The binder covered a surface of Type IV secretion protein Rhs made of the N-terminal segment of the chain, a glycine-rich loop leading into a strand, and the start of a nearby helix. All structures and binding outcomes here were predicted by computer, and none was measured in an experiment.

Target sequence: MPNPNSPNGCYQRHGYTVERTPRKSGAGHHRAIYDQNGQQVLNRAGYDAEIQFCTEHGLMLKEDQVPLQTA

Starting minibinder, 77 residues: SASKKEIYRVVDNLEELAYNYGLHEESFNPKSPEAQELIRIIRDFLEKNPDRARDFLEELEKSQLRVARIIAKRLMS

A model of the two together, with the target as the first chain:
């Protein structure tokens, strides 16, 4: 289960989807990110850019919105 | 020593962990369990495959995982 403010966690909570394709030369995957309407909002942007996107588009939970876990 | 395919597998694993944990050099807490898992994977690879360190760093650079690259370089120093 992804952390709630990780990129995958942000996408999961907001109904975004991630399409991964293997890089042709090199390790890892290219990622295309689609919003809840199926519109591509990021393509091959990279990890730092996905973090920035989640922040700038309000996909991150604020510290006071992160549930206090008792267990 | 590790094959190129094994380097790819390790870097793929690190990439997925980063996207699931949200590890970022601006908010990186090296004591967190998530950070420690990433550090352990990198340390284990470098200890078992010191002759592949340069190739491993090249693949990390291609993956755009700056936090993992920083960790690997510090472990090599």
């Amino acid at each position: 289960m992804p952390n709630p403010n990780s990129p995958n966690g942000c996408y999961q909570r907001h109904g975004y989807t991630v399409e991964r394709t293997p890089r042709k030369s090199g390790a890892g995957h290219h990622r295309a990110i689609y919003d809840q309407n199926g519109q591509q909002v990021l393509n091959r942007a990279g990890y730092d850019a996905e973090i920035q996107f989640c922040t700038e588009h309000g996909l991150m939970l604020k510290e006071d919105q992160v549930p206090l876990q008792t267990a | 020593s590790a094959s190129k395919k094994e380097i790819y597998r390790v870097v793929d694993n690190l990439e997925e962990l980063a996207y699931n944990y949200g590890l970022h050099e601006e908010s990186f807490n090296p004591k967190s369990p998530e950070a420690q898992e990433l550090i352990r994977i990198i340390r284990d690879f470098l200890e078992k495959n010191p002759d592949r360190a340069r190739d491993f760093l090249e693949e990390l650079e291609k993956s755009q995982l700056r936090v993992a690259r920083i960790i690997a370089k510090r472990l090599m120093s």

The binder's first helix supplied most of the starting interface. Its Tyr8, Val11, Asp12 and Glu15 followed the target from Gly26 to His29, while its Ala18, Tyr19, Asn20 and Tyr21 met the target's N-terminal segment and the helix carrying Tyr47. Each mutant was made from the running best, initially this design.

Relative to the running best, Y8L+A18Y made the predicted interaction with the target much weaker. Binder Tyr8 had rested on target Gly26 and Ala27, hydrogen bonding to the Gly26 backbone, and binder Ala18 had touched target Tyr47. The mutant could not be placed reliably. A ring at position 18 may have crowded Tyr47, but neither mutation was tested alone.

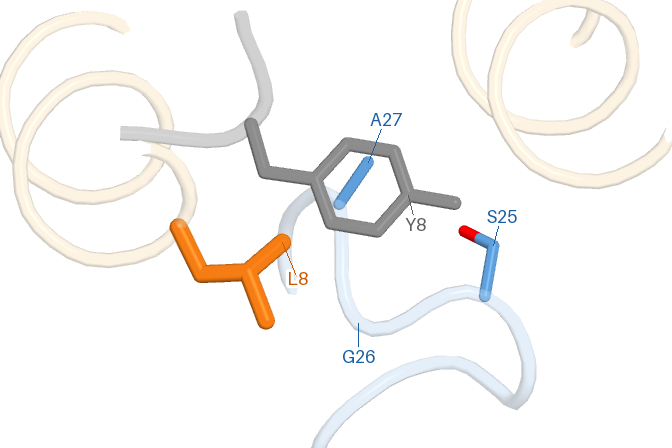
Y8L beside target Ser25, Gly26 and Ala27, with the old side chain gray, the new one orange and target residues blue. In every panel, a dashed line is a polar contact in that particular model; the discussion ignores those that don't recur across predictions.

Y8V+D12T+E16W+H24L made predicted binding much weaker. The binder adopted a different pose, in which its Val8 and Thr12 left the glycine-rich loop for the area around target Asn3, and its position 24 moved from target Ile51 to Pro7. Binder Trp16 spread over a patch including target Pro7, Tyr47, Ile51 and Met60, which apparently did not make up for the original arrangement.

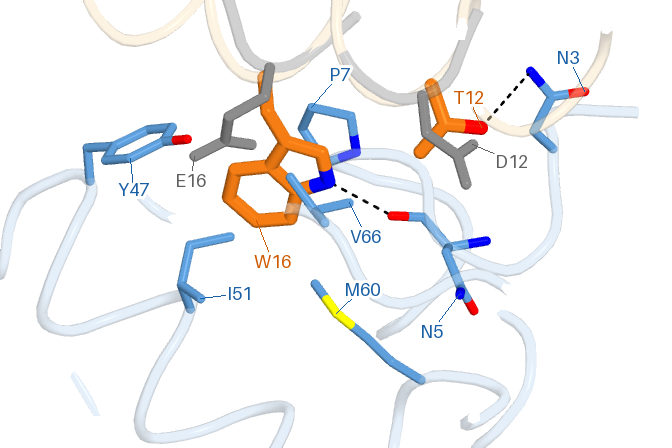
E16W and D12T with target Asn3, Asn5, Pro7, Tyr47, Ile51 and Met60.

As for A18M+N20Q+G22M+Q64L, the binder ended up binding far worse in the prediction, with no dependable pose. Binder Asn20 had fitted against target Pro2 and hydrogen bonded to Asn8. Glutamine's extra carbon may have spoiled that spacing, and replacing binder Gly22 may have strained the turn after the first helix.

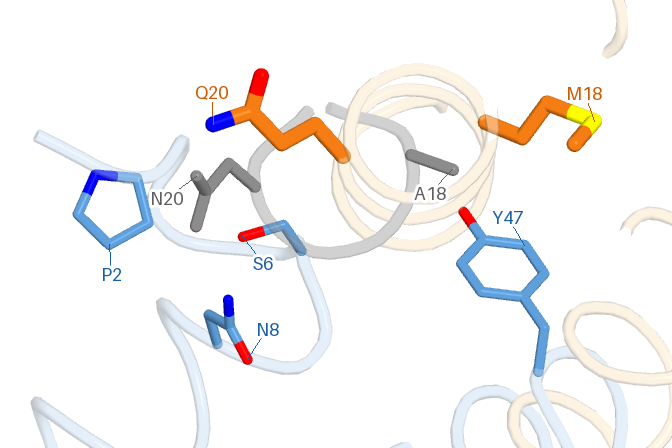
N20Q and A18M with target Pro2, Ser6, Asn8 and Tyr47.

Compared with the running best, N20V+E59L greatly weakened the modelled interaction. Binder Asn20 had hydrogen bonded to target Asn8, and binder Glu59, in the third helix, to the backbone of target Ala27. Neither hydrocarbon side chain could form such bonds, a plausible reason why the mutant's position on the target was uncertain.

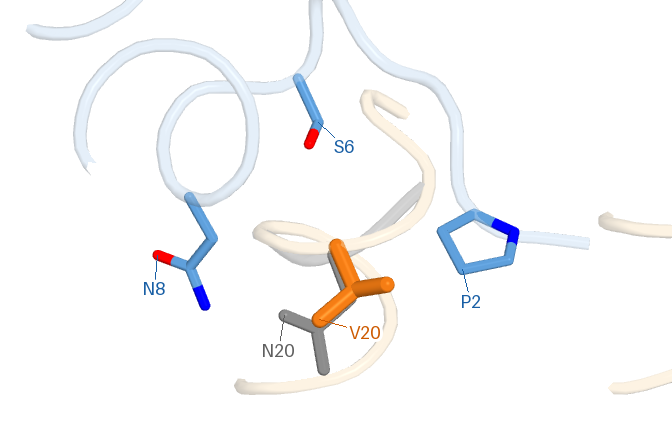
N20V with target Pro2, Ser6 and Asn8.

E15M+Y19H made computed binding much weaker. Binder Glu15 had bonded to the backbone of target His29, while binder Tyr19 had nestled among target Pro7, Arg31, Tyr47 and Glu50. No trustworthy complex emerged. Methionine lacks the carboxylate and histidine has a shorter reach than tyrosine, so either could have contributed.

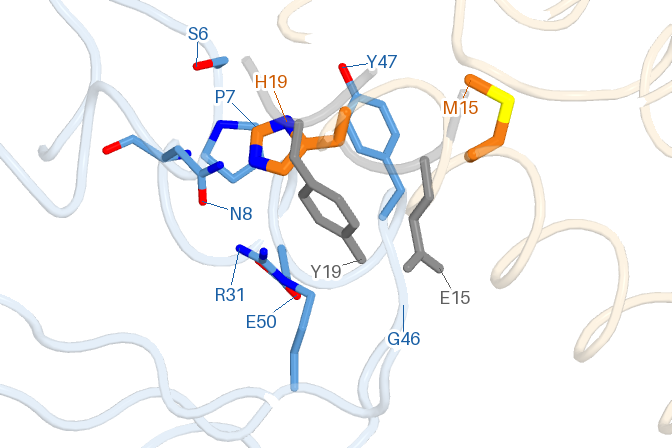
Y19H and E15M with target Pro7, Arg31, Tyr47 and Glu50.

With E16L+A18G+Y19F+E25L, the binder was predicted to bind far worse, and its placement was unresolved. Binder Glu16 and Glu25 had made little or no target contact. Likelier causes were the loss of the Tyr19 hydroxyl, suited to bonding with target Glu50, and a helix-loosening glycine opposite target Tyr47.

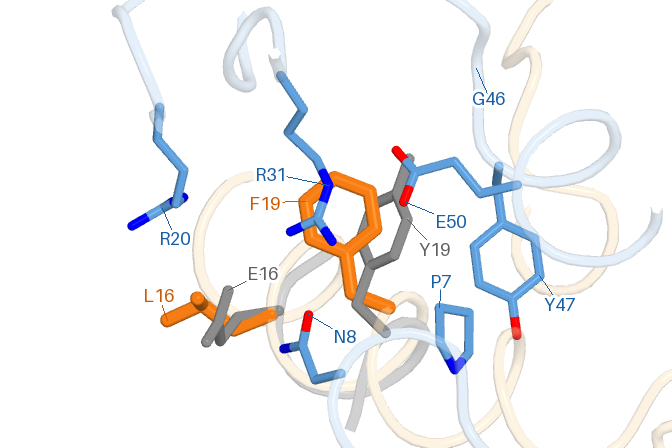
Y19F and E16L with target Asn8, Arg20, Arg31, Tyr47 and Glu50.

Relative to the running best, Y8I+S63A made the predicted interaction stronger. Binder Ile8 gave up tyrosine's hydrogen bond but still lay against target Gly26 and Ala27, and binder Ala63, in the third helix, brushed the same loop. Binder Glu15 gained a further hydrogen bond and closer contact with target His29, although binder Arg66 lost its salt bridge to target Asp48. Compact nonpolar side chains may have let the loop sit more snugly. Both mutations were carried forward.

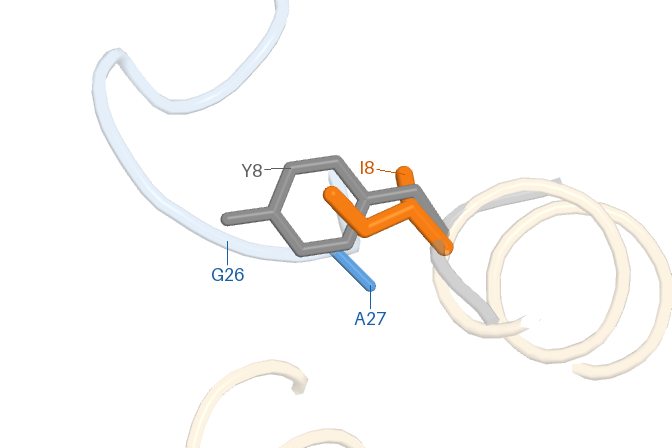
Y8I with target Gly26 and Ala27.

N20K+Q64D made predicted binding much weaker and left no credible pose. In the running best, binder Gln64 hydrogen bonded from its loop to target Arg23. Aspartate could in principle pair with that arginine, so suspicion fell more on the long, positive lysine, put where binder Asn20 had fitted between target Pro2 and Asn8.

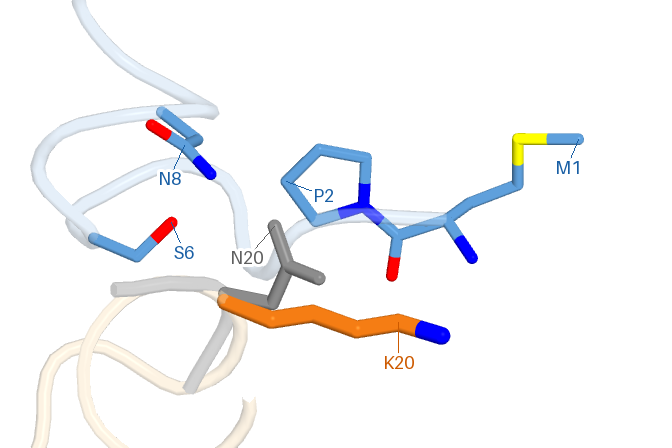
N20K with target Met1, Pro2, Ser6 and Asn8.

As for Y19F+N20L+P33L+E34R, the binder ended up with far worse computed binding and no settled placement. The first two mutations removed polar groups facing target Glu50 and Asn8. In the binder's second helix, Pro33 had touched target Ala71 and Glu34 had bonded to target Asn3. Disturbing several polar contacts together probably undermined this end of the interface.

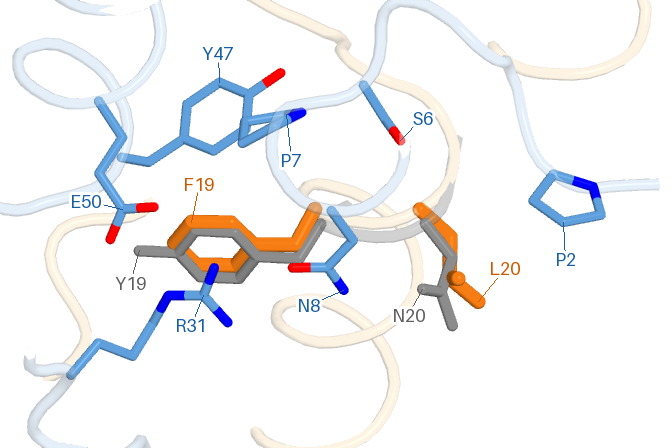
Y19F and N20L with target Pro2, Pro7, Asn8, Tyr47 and Glu50.

Against the running best, E16V+A18K+Y19I+Y21M made the modelled interaction much weaker. Binder Glu16 had formed a salt bridge with target Arg20, which valine could not do, and isoleucine at position 19 lacked the flat ring that had lain between target Pro7 and Tyr47. Binder Ala18 and Tyr21 had hydrogen bonded through their backbones. The new pose was too uncertain to apportion blame.

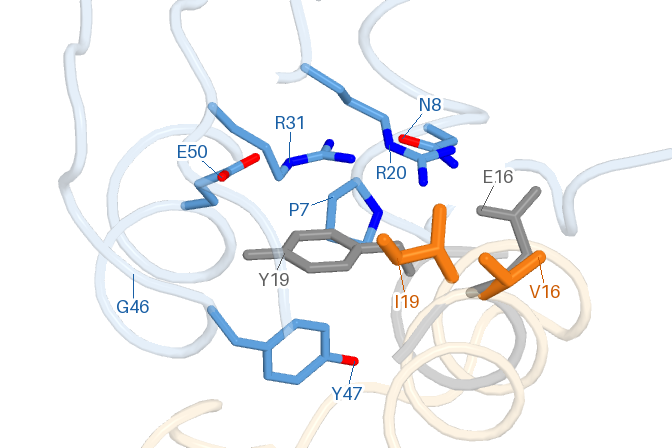
Y19I and E16V with target Pro7, Arg20, Arg31, Tyr47 and Glu50.

Y19W+A63H made expected binding much weaker. Binder Trp19 still occupied the site formed by target Pro7, Arg31, Tyr47 and Glu50, but kept none of tyrosine's hydrogen bonds, even those through its backbone. Binder His63 pressed against target Ala27, and binder Glu15 lost contacts with target Gly28 and His29. Either larger side chain may have nudged the first helix out of place.

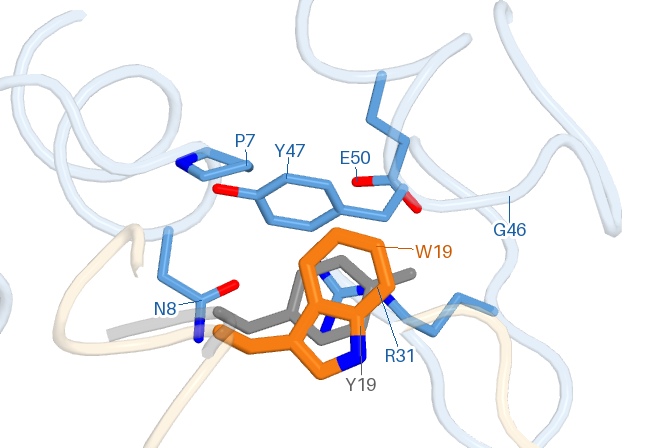
Y19W with target Pro7, Arg31, Tyr47 and Glu50.

With E15N+A18S, the binder ended up binding far worse in the model. Binder Asn15 only grazed target Gly28 and His29, apparently too short to reproduce glutamate's hydrogen bonds. Binder Ser18 kept the backbone bond to target Tyr47 but no longer nestled against it, consistent with that aromatic residue preferring a nonpolar neighbor.

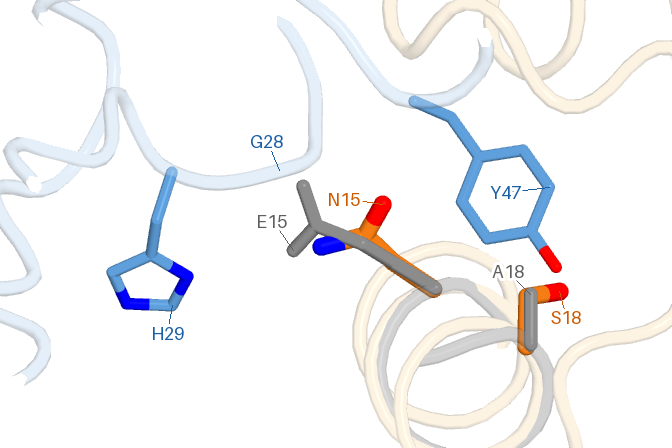
E15N and A18S with target Gly28, His29 and Tyr47.

Relative to the running best, D12R+Y21F+E59W+A63P made the predicted interaction much weaker, and no reliable complex was found. Binder Asp12 and Glu59 had bonded to the backbone of target Gly28 and Ala27, a role suited to carboxylates, and both became bulky residues. Proline may also have distorted the third helix. Y21F looked milder, since binder Tyr21 had bonded to target Asn3 through its main chain.

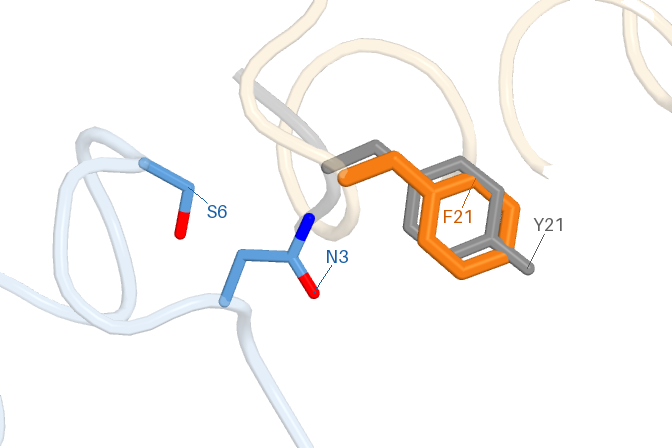
Y21F with target Asn3 and Ser6.

G22K+L23F left predicted binding about the same. In the loop after the first helix, binder Lys22 reached target Asn5 and Met60, and binder Phe23 leaned on target Tyr47. Salt bridges formed from binder Glu15 and Arg66 to target Arg20 and Asp48, respectively. However, binder Ala18 lost hold of Tyr47, and binder Tyr19 lost its bond to target Glu50. Gains and losses seemingly cancelled, and the mutant was not kept.

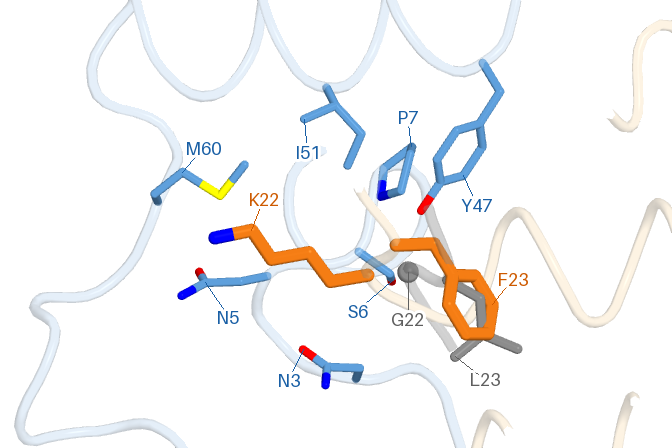
G22K and L23F with target Asn5, Tyr47 and Met60.

As for E15L+A18G+Y21R+Q64R, the binder was computed to bind far worse. Binder Leu15 still touched target Gly28 but made no hydrogen bonds to His29. Binder Gly18 and Arg21 only skimmed target Tyr47 and Asn3, respectively. Binder Arg64 lost the link to target Arg23, perhaps through charge repulsion, so contact thinned at every mutated position.

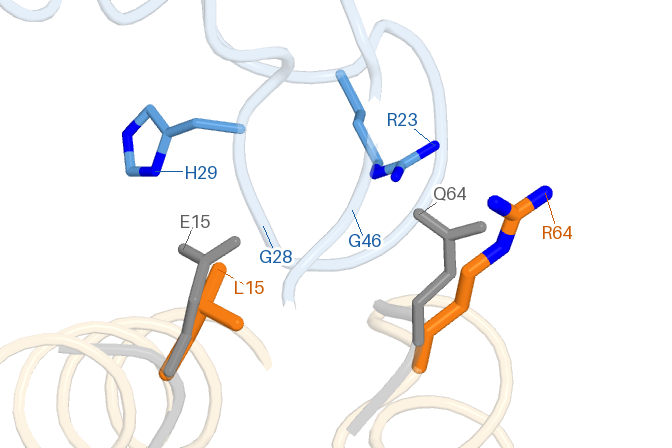
Q64R and E15L with target Arg23, Gly28, His29 and Gly46.

Compared with the running best, A18I+N20D made the modelled interaction stronger. Binder Ile18 kept alanine's contacts with target Tyr47, and binder Asp20 kept asparagine's with target Pro2, Asn3, Ser6 and Asn8, so the contacts alone did not explain the gain. Isoleucine may have covered more of the ring, and aspartate may have accepted a better hydrogen bond without changing shape. This mutant became the running best.

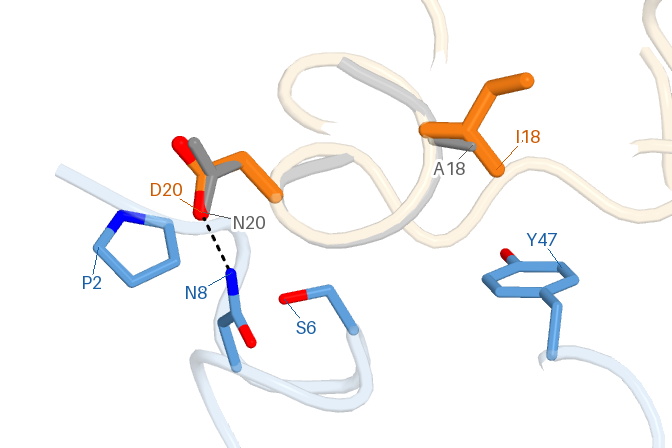
N20D and A18I with target Pro2, Ser6, Asn8 and Tyr47.

K4R+L23F+R69A+K73R made predicted binding stronger. Binder Arg4 formed a new hydrogen bond to the backbone of target Ser25, while binder Phe23 retained the main-chain bond to target Tyr47. Ala69 and Arg73, in the binder's fourth helix, had no lasting target contact. Binder Ile18 and Tyr19 lost their hydrogen bonds to target Tyr47 and Glu50, respectively. Arg4's extra hold on the loop was a possible cause, though not isolated, and all four mutations were kept.

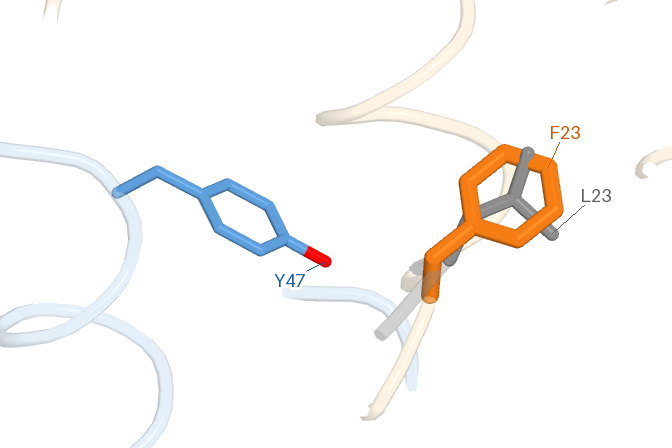
L23F with target Tyr47.

With E15V+I18E+Y19H+Q64S, the binder ended up with far worse predicted binding. Binder Val15 touched target His29 without hydrogen bonding, and binder Glu18 set a charge against target Tyr47. Binder His19 bonded to target Arg31 and Glu50 but no longer to the Tyr47 backbone, while binder Ser64 stayed peripheral. The new contacts, including a salt bridge from binder Glu16 to target Arg20, apparently could not compensate.

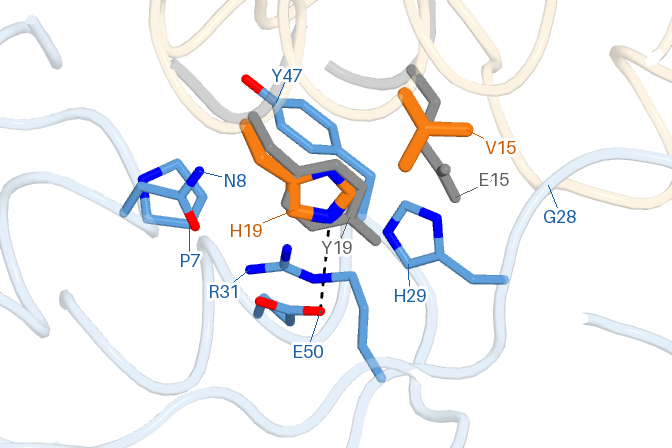
Y19H and E15V with target His29, Arg31, Tyr47 and Glu50.

The best design overall carried K4R+Y8I+A18I+N20D+L23F+S63A+R69A+K73R. It was predicted to bind far better than the starting design, with a confidently modelled interface.

Final sequence: SASRKEIIRVVDNLEELIYDYGFHEESFNPKSPEAQELIRIIRDFLEKNPDRARDFLEELEKAQLRVAAIIARRLMS

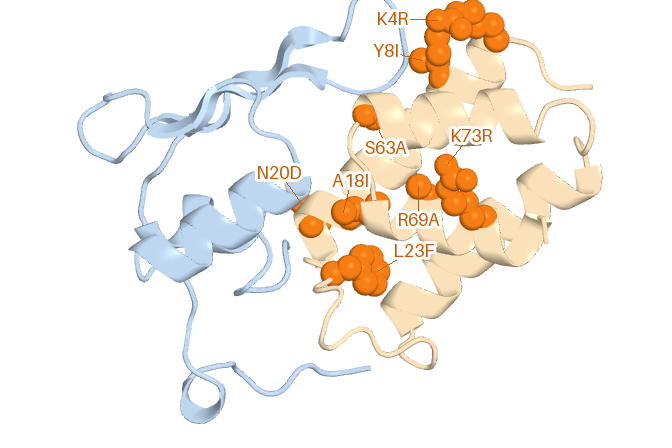
The whole final complex, with the target pale blue, the binder pale orange and side chains that differ from the start as orange spheres.

Because mutations always came in groups, the preferences at single positions remained inferences. Along target Ser25 to His29, the predictions favored a binder that combined compact nonpolar residues (Ile8, Val11 and nearby Ala63) with side chains able to hydrogen bond to the target's backbone (Arg4, Asp12, Glu15 and Glu59). At the other end of the first helix, they favored nonpolar Ile18 against target Tyr47, Tyr19 among target Pro7, Arg31, Tyr47 and Glu50, and a short polar residue, aspartate or asparagine, at position 20 beside target Asn8.

The predictions went against every mutant that replaced binder Glu15 or Tyr19, even with another aromatic residue at 19. They also disfavored mutants with longer or nonpolar side chains at binder position 20, nonpolar ones at 59, or glycine, polar, long or aromatic residues at 18. Overall, they favored modest changes that preserved the binder's hydrogen bonds to the target's His29 region and N-terminal segment over added bulk that displaced them.